The target is a bacterial AAA domain-containing protein, and the sequence used here may be just one domain of it. Its site offers a β-strand for backbone pairing, flanked on one side by a helix bearing a tyrosine and basic side chains, and on the other by a largely hydrophobic stretch of helix and loop.

Target sequence: MLIKRDGYLNKLVERQNNGMVKVITGIRRCGKSFLLFKLYKEYLLNSGVNSDHIIEIALDGIDIDELRNPKVCYSYIKERITDDGLYYVLLDEVQFLDRFEEVLNSLLRIENVDGYVTGSNSKFLSKDIITEFRGEETKYIYIR

The starting design was a 71-residue minibinder: EDAYEKIEKVKEELKGMDEYLAIIYPVPKENGNVVQVAEIFDENADLIFRYTIEYDKNGEVVEFKLEKFPQ

Co-folded model of the target and the binder:
Amino acid sequence: MLIKRDGYLNKLVERQNNGMVKVITGIRRCGKSFLLFKLYKEYLLNSGVNSDHIIEIALDGIDIDELRNPKVCYSYIKERITDDGLYYVLLDEVQFLDRFEEVLNSLLRIENVDGYVTGSNSKFLSKDIITEFRGEETKYIYIR
Amino acid sequence: EDAYEKIEKVKEELKGMDEYLAIIYPVPKENGNVVQVAEIFDENADLIFRYTIEYDKNGEVVEFKLEKFPQ
Repeated sequence: MLIKRDGYLNKLVERQNNGMVKVITGIRRCGKSFLLFKLYKEYLLNSGVNSDHIIEIALDGIDIDELRNPKVCYSYIKERITDDGLYYVLLDEVQFLDRFEEVLNSLLRIENVDGYVTGSNSKFLSKDIITEFRGEETKYIYIR
Repeated sequence: EDAYEKIEKVKEELKGMDEYLAIIYPVPKENGNVVQVAEIFDENADLIFRYTIEYDKNGEVVEFKLEKFPQ
């Protein structure tokens, strides 16, 4: 059967700029990356978002090994935020990022960032990741 | 405790599906607690599960809710 990608896109649009970092998982094959880096990105561009205000990182790439370091990743994103307008930060395969919860927590403190990440089902629907992701004496799921 | 067992049952049900979308995000409350929201949509983008886990400031689970929606 045909997959209704417009339906999934609408779920992201409904949650646009809601003050939270959204974790996207569950889509099989290449669907998560396609949904985020193709469909949602095209929606943003077509709705008038400047391409300079879309920051995307695919963390499974060979050429970006340095960006898997949390401090390097955060600095890369922070350097590209150059004005007070809204920025969309898209991280693909965030489970490849070392201590990714630290990066996500740091992004949450940036007031003009709308964050989206993809991750593996086993990582983000597991009770183990909920505990690890929230551990380390913080109050928020993505900042513990 | 039982919240995590219920989540594992949801995961087992999801393993039988060809496709689903899960969107997961934290919602801070005014009292300092955090609610993790997980919303799960089937291949038609219809909501089939929603669960929430509320954590207190110490990271302890204080409430869990699971809703299953008919297809």

All structures and binding effects described here were predicted, and none was measured.

In the starting model, the binder's first strand paired with the target through backbone hydrogen bonds from binder A22 and I24 to target T25 and V23. On one flank, binder L21, I23, E39, F41 and A45 faced the target helix carrying Y8, K11 and R15. On the other, binder Y4, Y20 and Y55 reached the region around target L125, K127 and I130. Each variant made one edit to the template, meaning the best binder design up to that point.

## Variant 1: L21F

L21F, in the first strand, was predicted to bind worse and was not kept. Leucine had rested against target Y8 and K11, and phenylalanine also reached target L12, I24, I27 and L35. However, the binder shifted, and its E19 and D42 both lost contact with target Y8. The ring probably made room for itself at the expense of the surrounding fit.

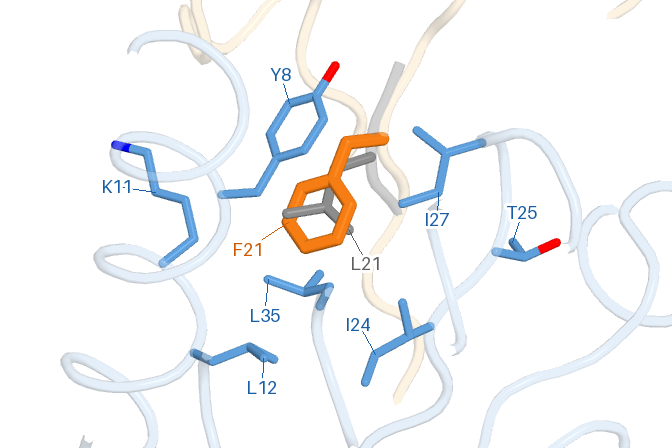
L21F beside target Y8, K11, L12 and L35, with the old side chain in gray, the new one in orange and target residues in blue. The close-ups each come from a single predicted structure, whose polar contacts are dashed; the text counts only contacts that most of the models share.

## Variant 2: F41G

F41G, in the second strand, was predicted to destabilize the complex, so the template stayed as it was. Phenylalanine had lain against target K11, whereas glycine made only a backbone hydrogen bond to target Y8. The binder moved, picking up some packing but breaking its E19 salt bridge to target R5 and its Y20 backbone bond to target I27. Lost packing and a more flexible strand could both have contributed.

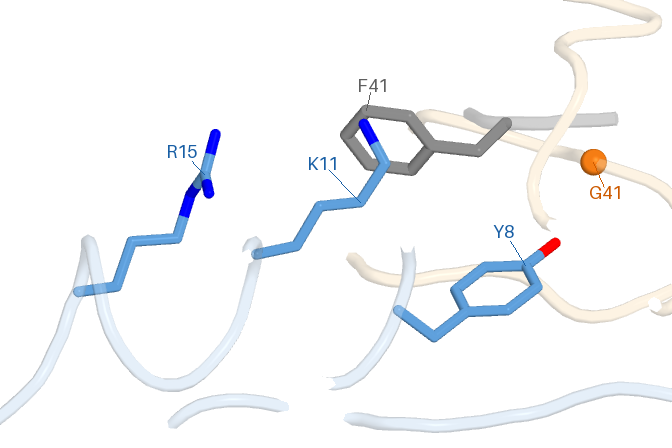
F41G with target Y8, K11 and R15.

## Variant 3: L21K

L21K made the design far less likely to bind, by the model, and was discarded. Leucine's packing on target Y8 and K11 could not be compared with new contacts, because the binder was no longer placed reliably. A positive charge probably suited this partly hydrophobic spot poorly, especially beside target K11. Together with L21F, this suggested a need for a nonpolar side chain of moderate size.

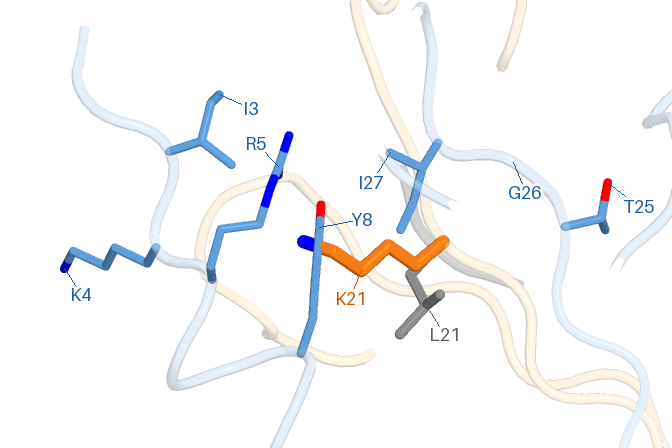
L21K laid onto the template's pose, near target R5, Y8, T25 and I27.

## Variant 4: Y25L

The first-strand edit Y25L was predicted to be tolerated, with no gain to carry forward. Leucine kept tyrosine's contact with target M20 and added target K22, while neighbouring binder residues gained or lost some packing. The aromatic ring and its hydroxyl therefore seemed dispensable on this template.

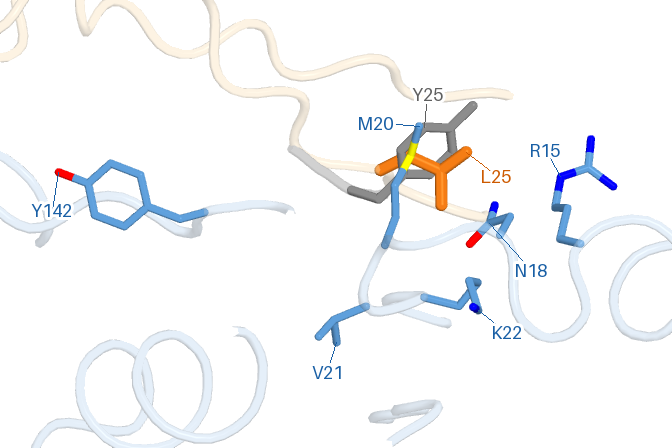
Y25L near target R15, M20 and K22.

## Variant 5: P26F

P26F, one position further along, was predicted to bind better and became the template. Proline had touched only target I141, and phenylalanine extended that contact to target I129 and F133. The ring plausibly covered a hydrophobic patch beyond proline's reach. Removing proline may also have favored regular strand geometry, though the two effects were not separated.

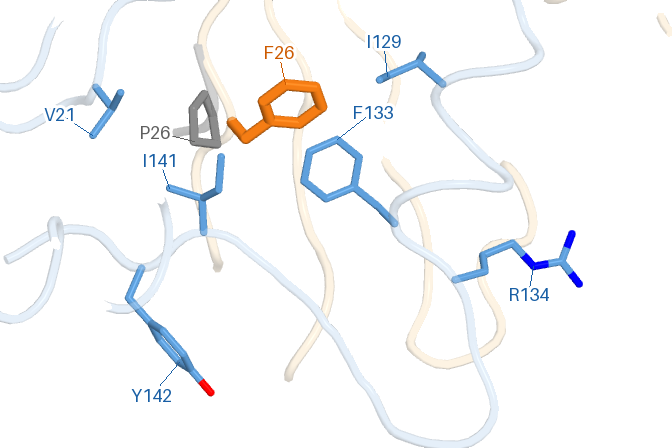
P26F among target I129, F133 and I141.

## Variant 6: E19D

E19D, in the loop before the first strand, left predicted binding about the same and was not adopted. In the new template, glutamate formed a salt bridge with target K4 and lay against target Y8 and I27. The shorter aspartate kept only the I27 contact, but hydrogen bonded to the backbone of target R28. Either that bond compensated or the lost contacts had counted for little.

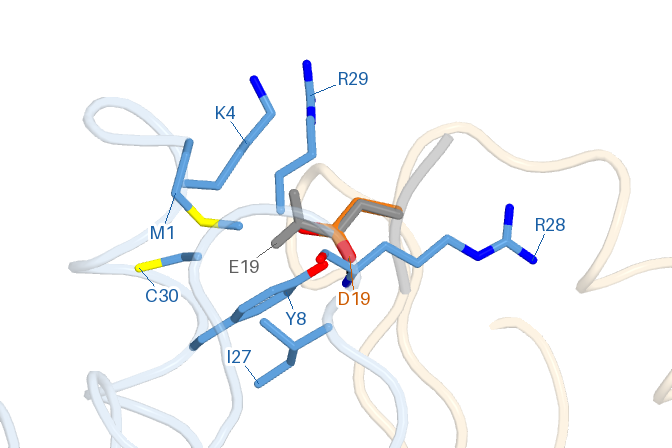
E19D with target K4, Y8, I27 and R28.

## Variant 7: A22I

A22I, in the paired strand, was predicted to be damaging, and alanine stayed. Both residues made the same backbone bond to target T25 and touched target T25 and L125. The differences lay nearby: binder Y20 traded its backbone bond with target I27 for packing and left target L125, and binder E19 lost its salt bridge. The bulkier, branched side chain may have crowded the preceding loop.

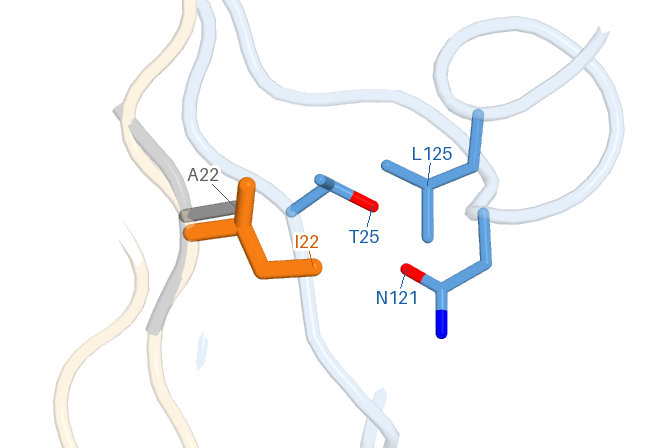
A22I beside target T25, N121 and L125.

## Variant 8: E19M

With E19M the design was about as likely to bind, by the model, and the template was unchanged. Methionine preserved the contacts with target Y8 and I27 and replaced the salt bridge to target K4 with simple packing. Like E19D, this suggested that the bridge was not essential.

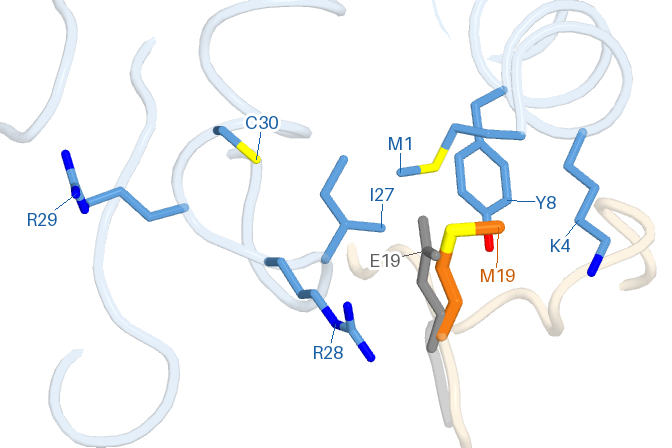
E19M near target K4, Y8 and I27.

## Variant 9: N58D

N58D, in the loop after the third strand, was predicted to be neutral and was not retained. Asparagine had made a backbone hydrogen bond to target R134, while aspartate found no consistent partner. That peripheral bond apparently contributed little.

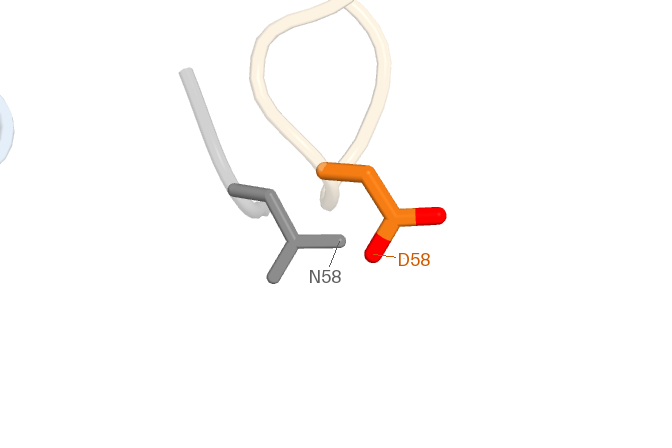
N58D, with no target residue close enough to be drawn.

## Variant 10: F26W

F26W was predicted to be tolerated but no better, so phenylalanine remained. Tryptophan held on to target I129 and I141 and exchanged target F133 for V23, while binder L21 lost a contact with target I27. The hydrophobic patch seemed to accept either aromatic side chain without rewarding the extra size.

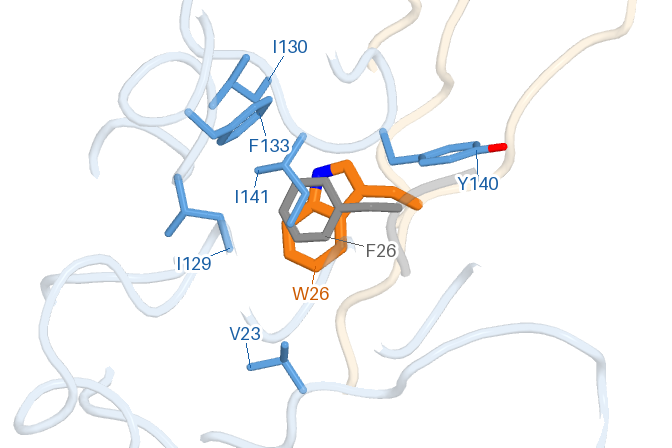
F26W among target V23, I129, F133 and I141.

## Variant 11: Y20L

Y20L, just before the first strand, was predicted to bind far worse and was dropped. Tyrosine had packed against target G26 and L125, hydrogen bonded to target N121 and paired its backbone with target I27. Leucine only grazed the surface, and binder E19 lost its hold on target K4 and Y8. New contacts elsewhere did not make up for this. Tyrosine's reach and hydroxyl probably helped seat the whole loop.

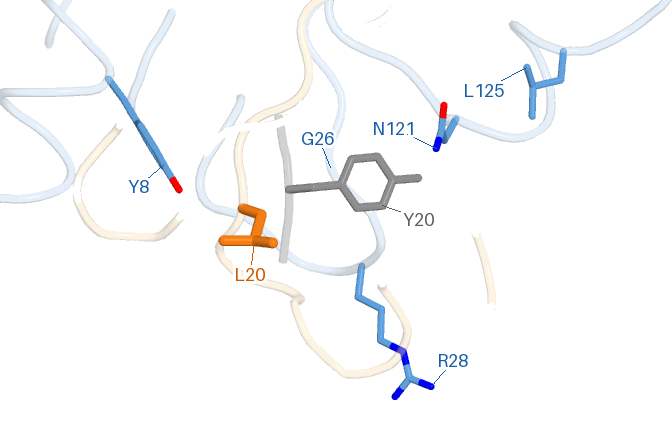
Y20L with target G26, N121 and L125.

## Variant 12: A45M

A45M, in the loop after the second strand, was predicted to destabilize the complex severely, and alanine was kept. Alanine had sat against target G7 and Y8. Methionine added target K11, but binder D42 lost its backbone hydrogen bond to target Y8. These changes alone hardly explained so large an effect. One possibility was that a close approach to the helix at target G7 required a small side chain.

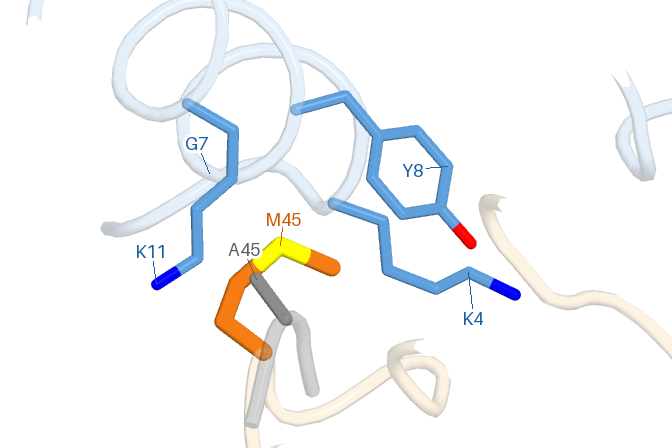
A45M beside target K4, G7, Y8 and K11.

## Variant 13: P28L

P28L, at the far end of the first strand, made binding less likely, by the model, and was set aside. Proline had lain against target I141, Y142 and I143, whereas leucine met only target T138. The disturbance extended to binder Y20, which lost its backbone bond to target I27, and to binder L21, which left target K11. Proline's rigidity may have helped position the strand.

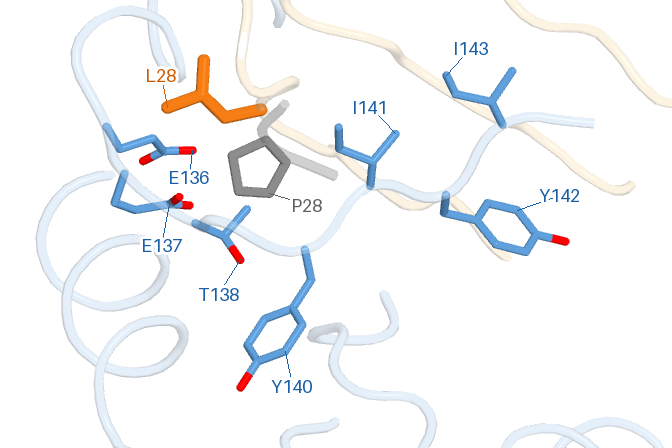
P28L near target T138, I141, Y142 and I143.

## Variant 14: Y4W

Y4W, in the binder's first helix, was predicted to be advantageous and joined P26F in the template. Tyrosine had touched target K127 and I130, but tryptophan touched only K127, and binder E19 lost its salt bridge to target K4. The contacts did not explain the gain, although a broader ring might have covered the hydrocarbon part of target K127 more fully.

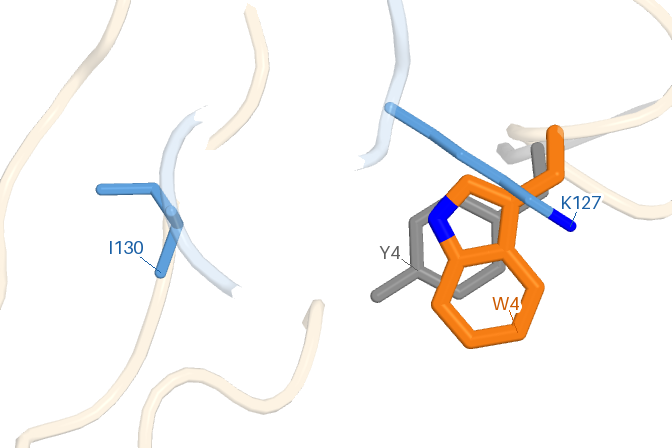
Y4W with target K127 and I130.

## Variant 15: K57R

K57R, in the loop after the third strand, made no clear difference to predicted binding, and lysine stayed. The backbone hydrogen bond to target Y140 gave way to a glancing contact. As with N58D, a bond from this loop seemed expendable.

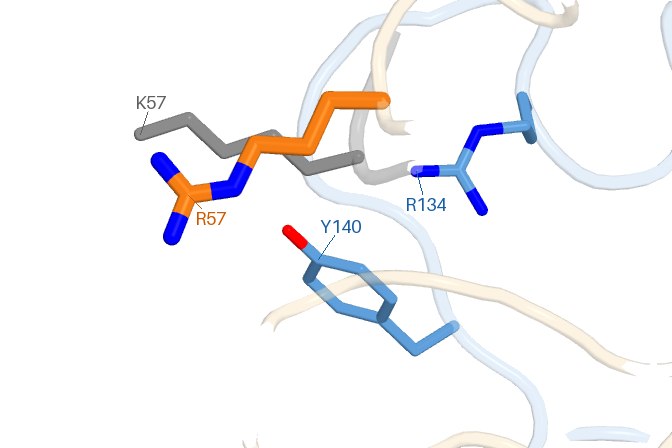
K57R near target R134 and Y140.

## Variant 16: D42M

D42M, just after the second strand, was predicted to bind worse and was not carried forward. Aspartate had made a backbone hydrogen bond to target Y8, which methionine merely brushed. Binder E43 took over the bond, evidently without offsetting the change. The short, polar aspartate may have supported a turn that suited the target helix.

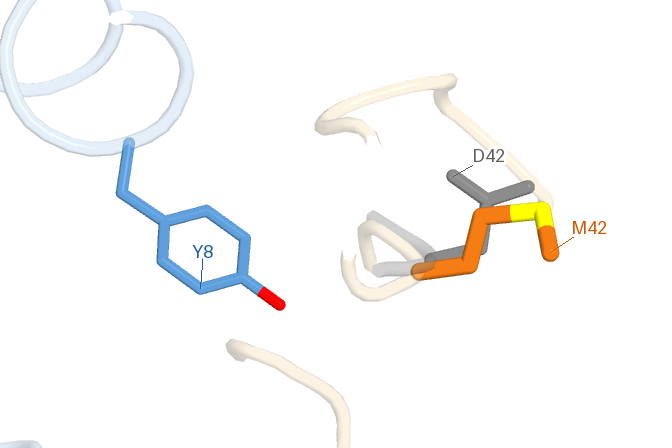
D42M beside target Y8.

## Variant 17: Y55W

Y55W, in the third strand, was predicted to stabilize the complex and entered the template. Tyrosine had contacted only target I130, while tryptophan spanned target I129, I130 and F133. Packing rearranged around it: binder W4 gained target I130, binder F26 exchanged target I141 for V23, and binder I24 replaced Y20 against target L125. Wider coverage of the hydrophobic flank was the likely benefit.

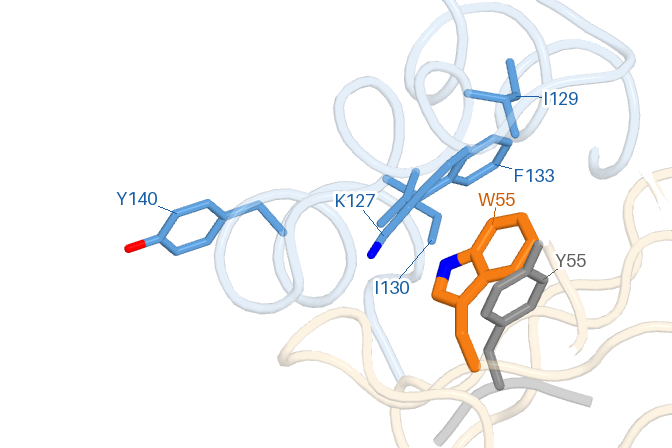
Y55W among target K127, I129, I130 and F133.

## The resulting design

The best design combined P26F, Y4W and Y55W. It was predicted to bind far better than the starting design, and its interface was modelled with confidence.

Final sequence: EDAWEKIEKVKEELKGMDEYLAIIYFVPKENGNVVQVAEIFDENADLIFRYTIEWDKNGEVVEFKLEKFPQ

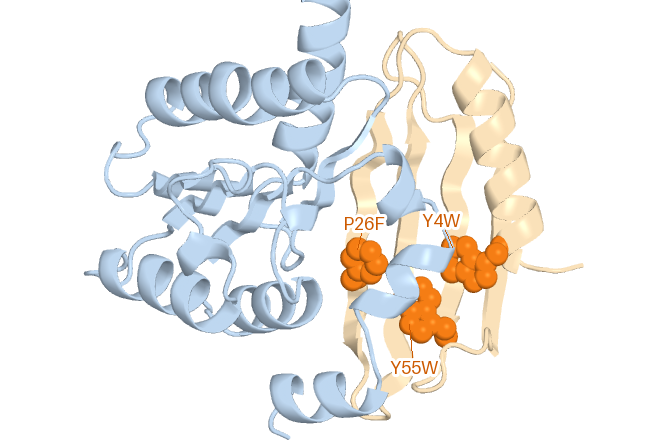
The whole final complex, with the target in pale blue, the binder in pale orange and the side chains changed by Y4W, P26F and Y55W as orange spheres.

## What the target wants from a binder

The predictions favored a paired strand supported by aromatic side chains on the hydrophobic flank. In the final model, binder A22 and I24 still made backbone bonds to target T25 and V23. Binder F26 sat among target V23, F100, L104, F124, I129 and F133, binder W55 covered target I129, I130 and F133, and binder W4 lay on target S126, K127 and I130. Phenylalanine sufficed at position 26, while tryptophan was preferred to tyrosine at 4 and 55.

Elsewhere on the binder, the predictions favored what was already there: a medium nonpolar residue at 21, small alanines at 22 and 45, proline at 28, phenylalanine at 41 and aspartate at 42. Tyrosine was strongly preferred to leucine at 20, though its hydrogen bonds were absent from the final model. Most of these preferences rested on a single alternative. Binder positions 19, 25, 57 and 58 accepted the edits tried without predicted benefit.

By the model, the changes most worth avoiding were a positive charge at 21, a long side chain at 45 and loss of the tyrosine at 20. Extra contacts alone were a poor guide, since added bulk was predicted to help around target K127 to F133 but to hurt against the target helix carrying Y8.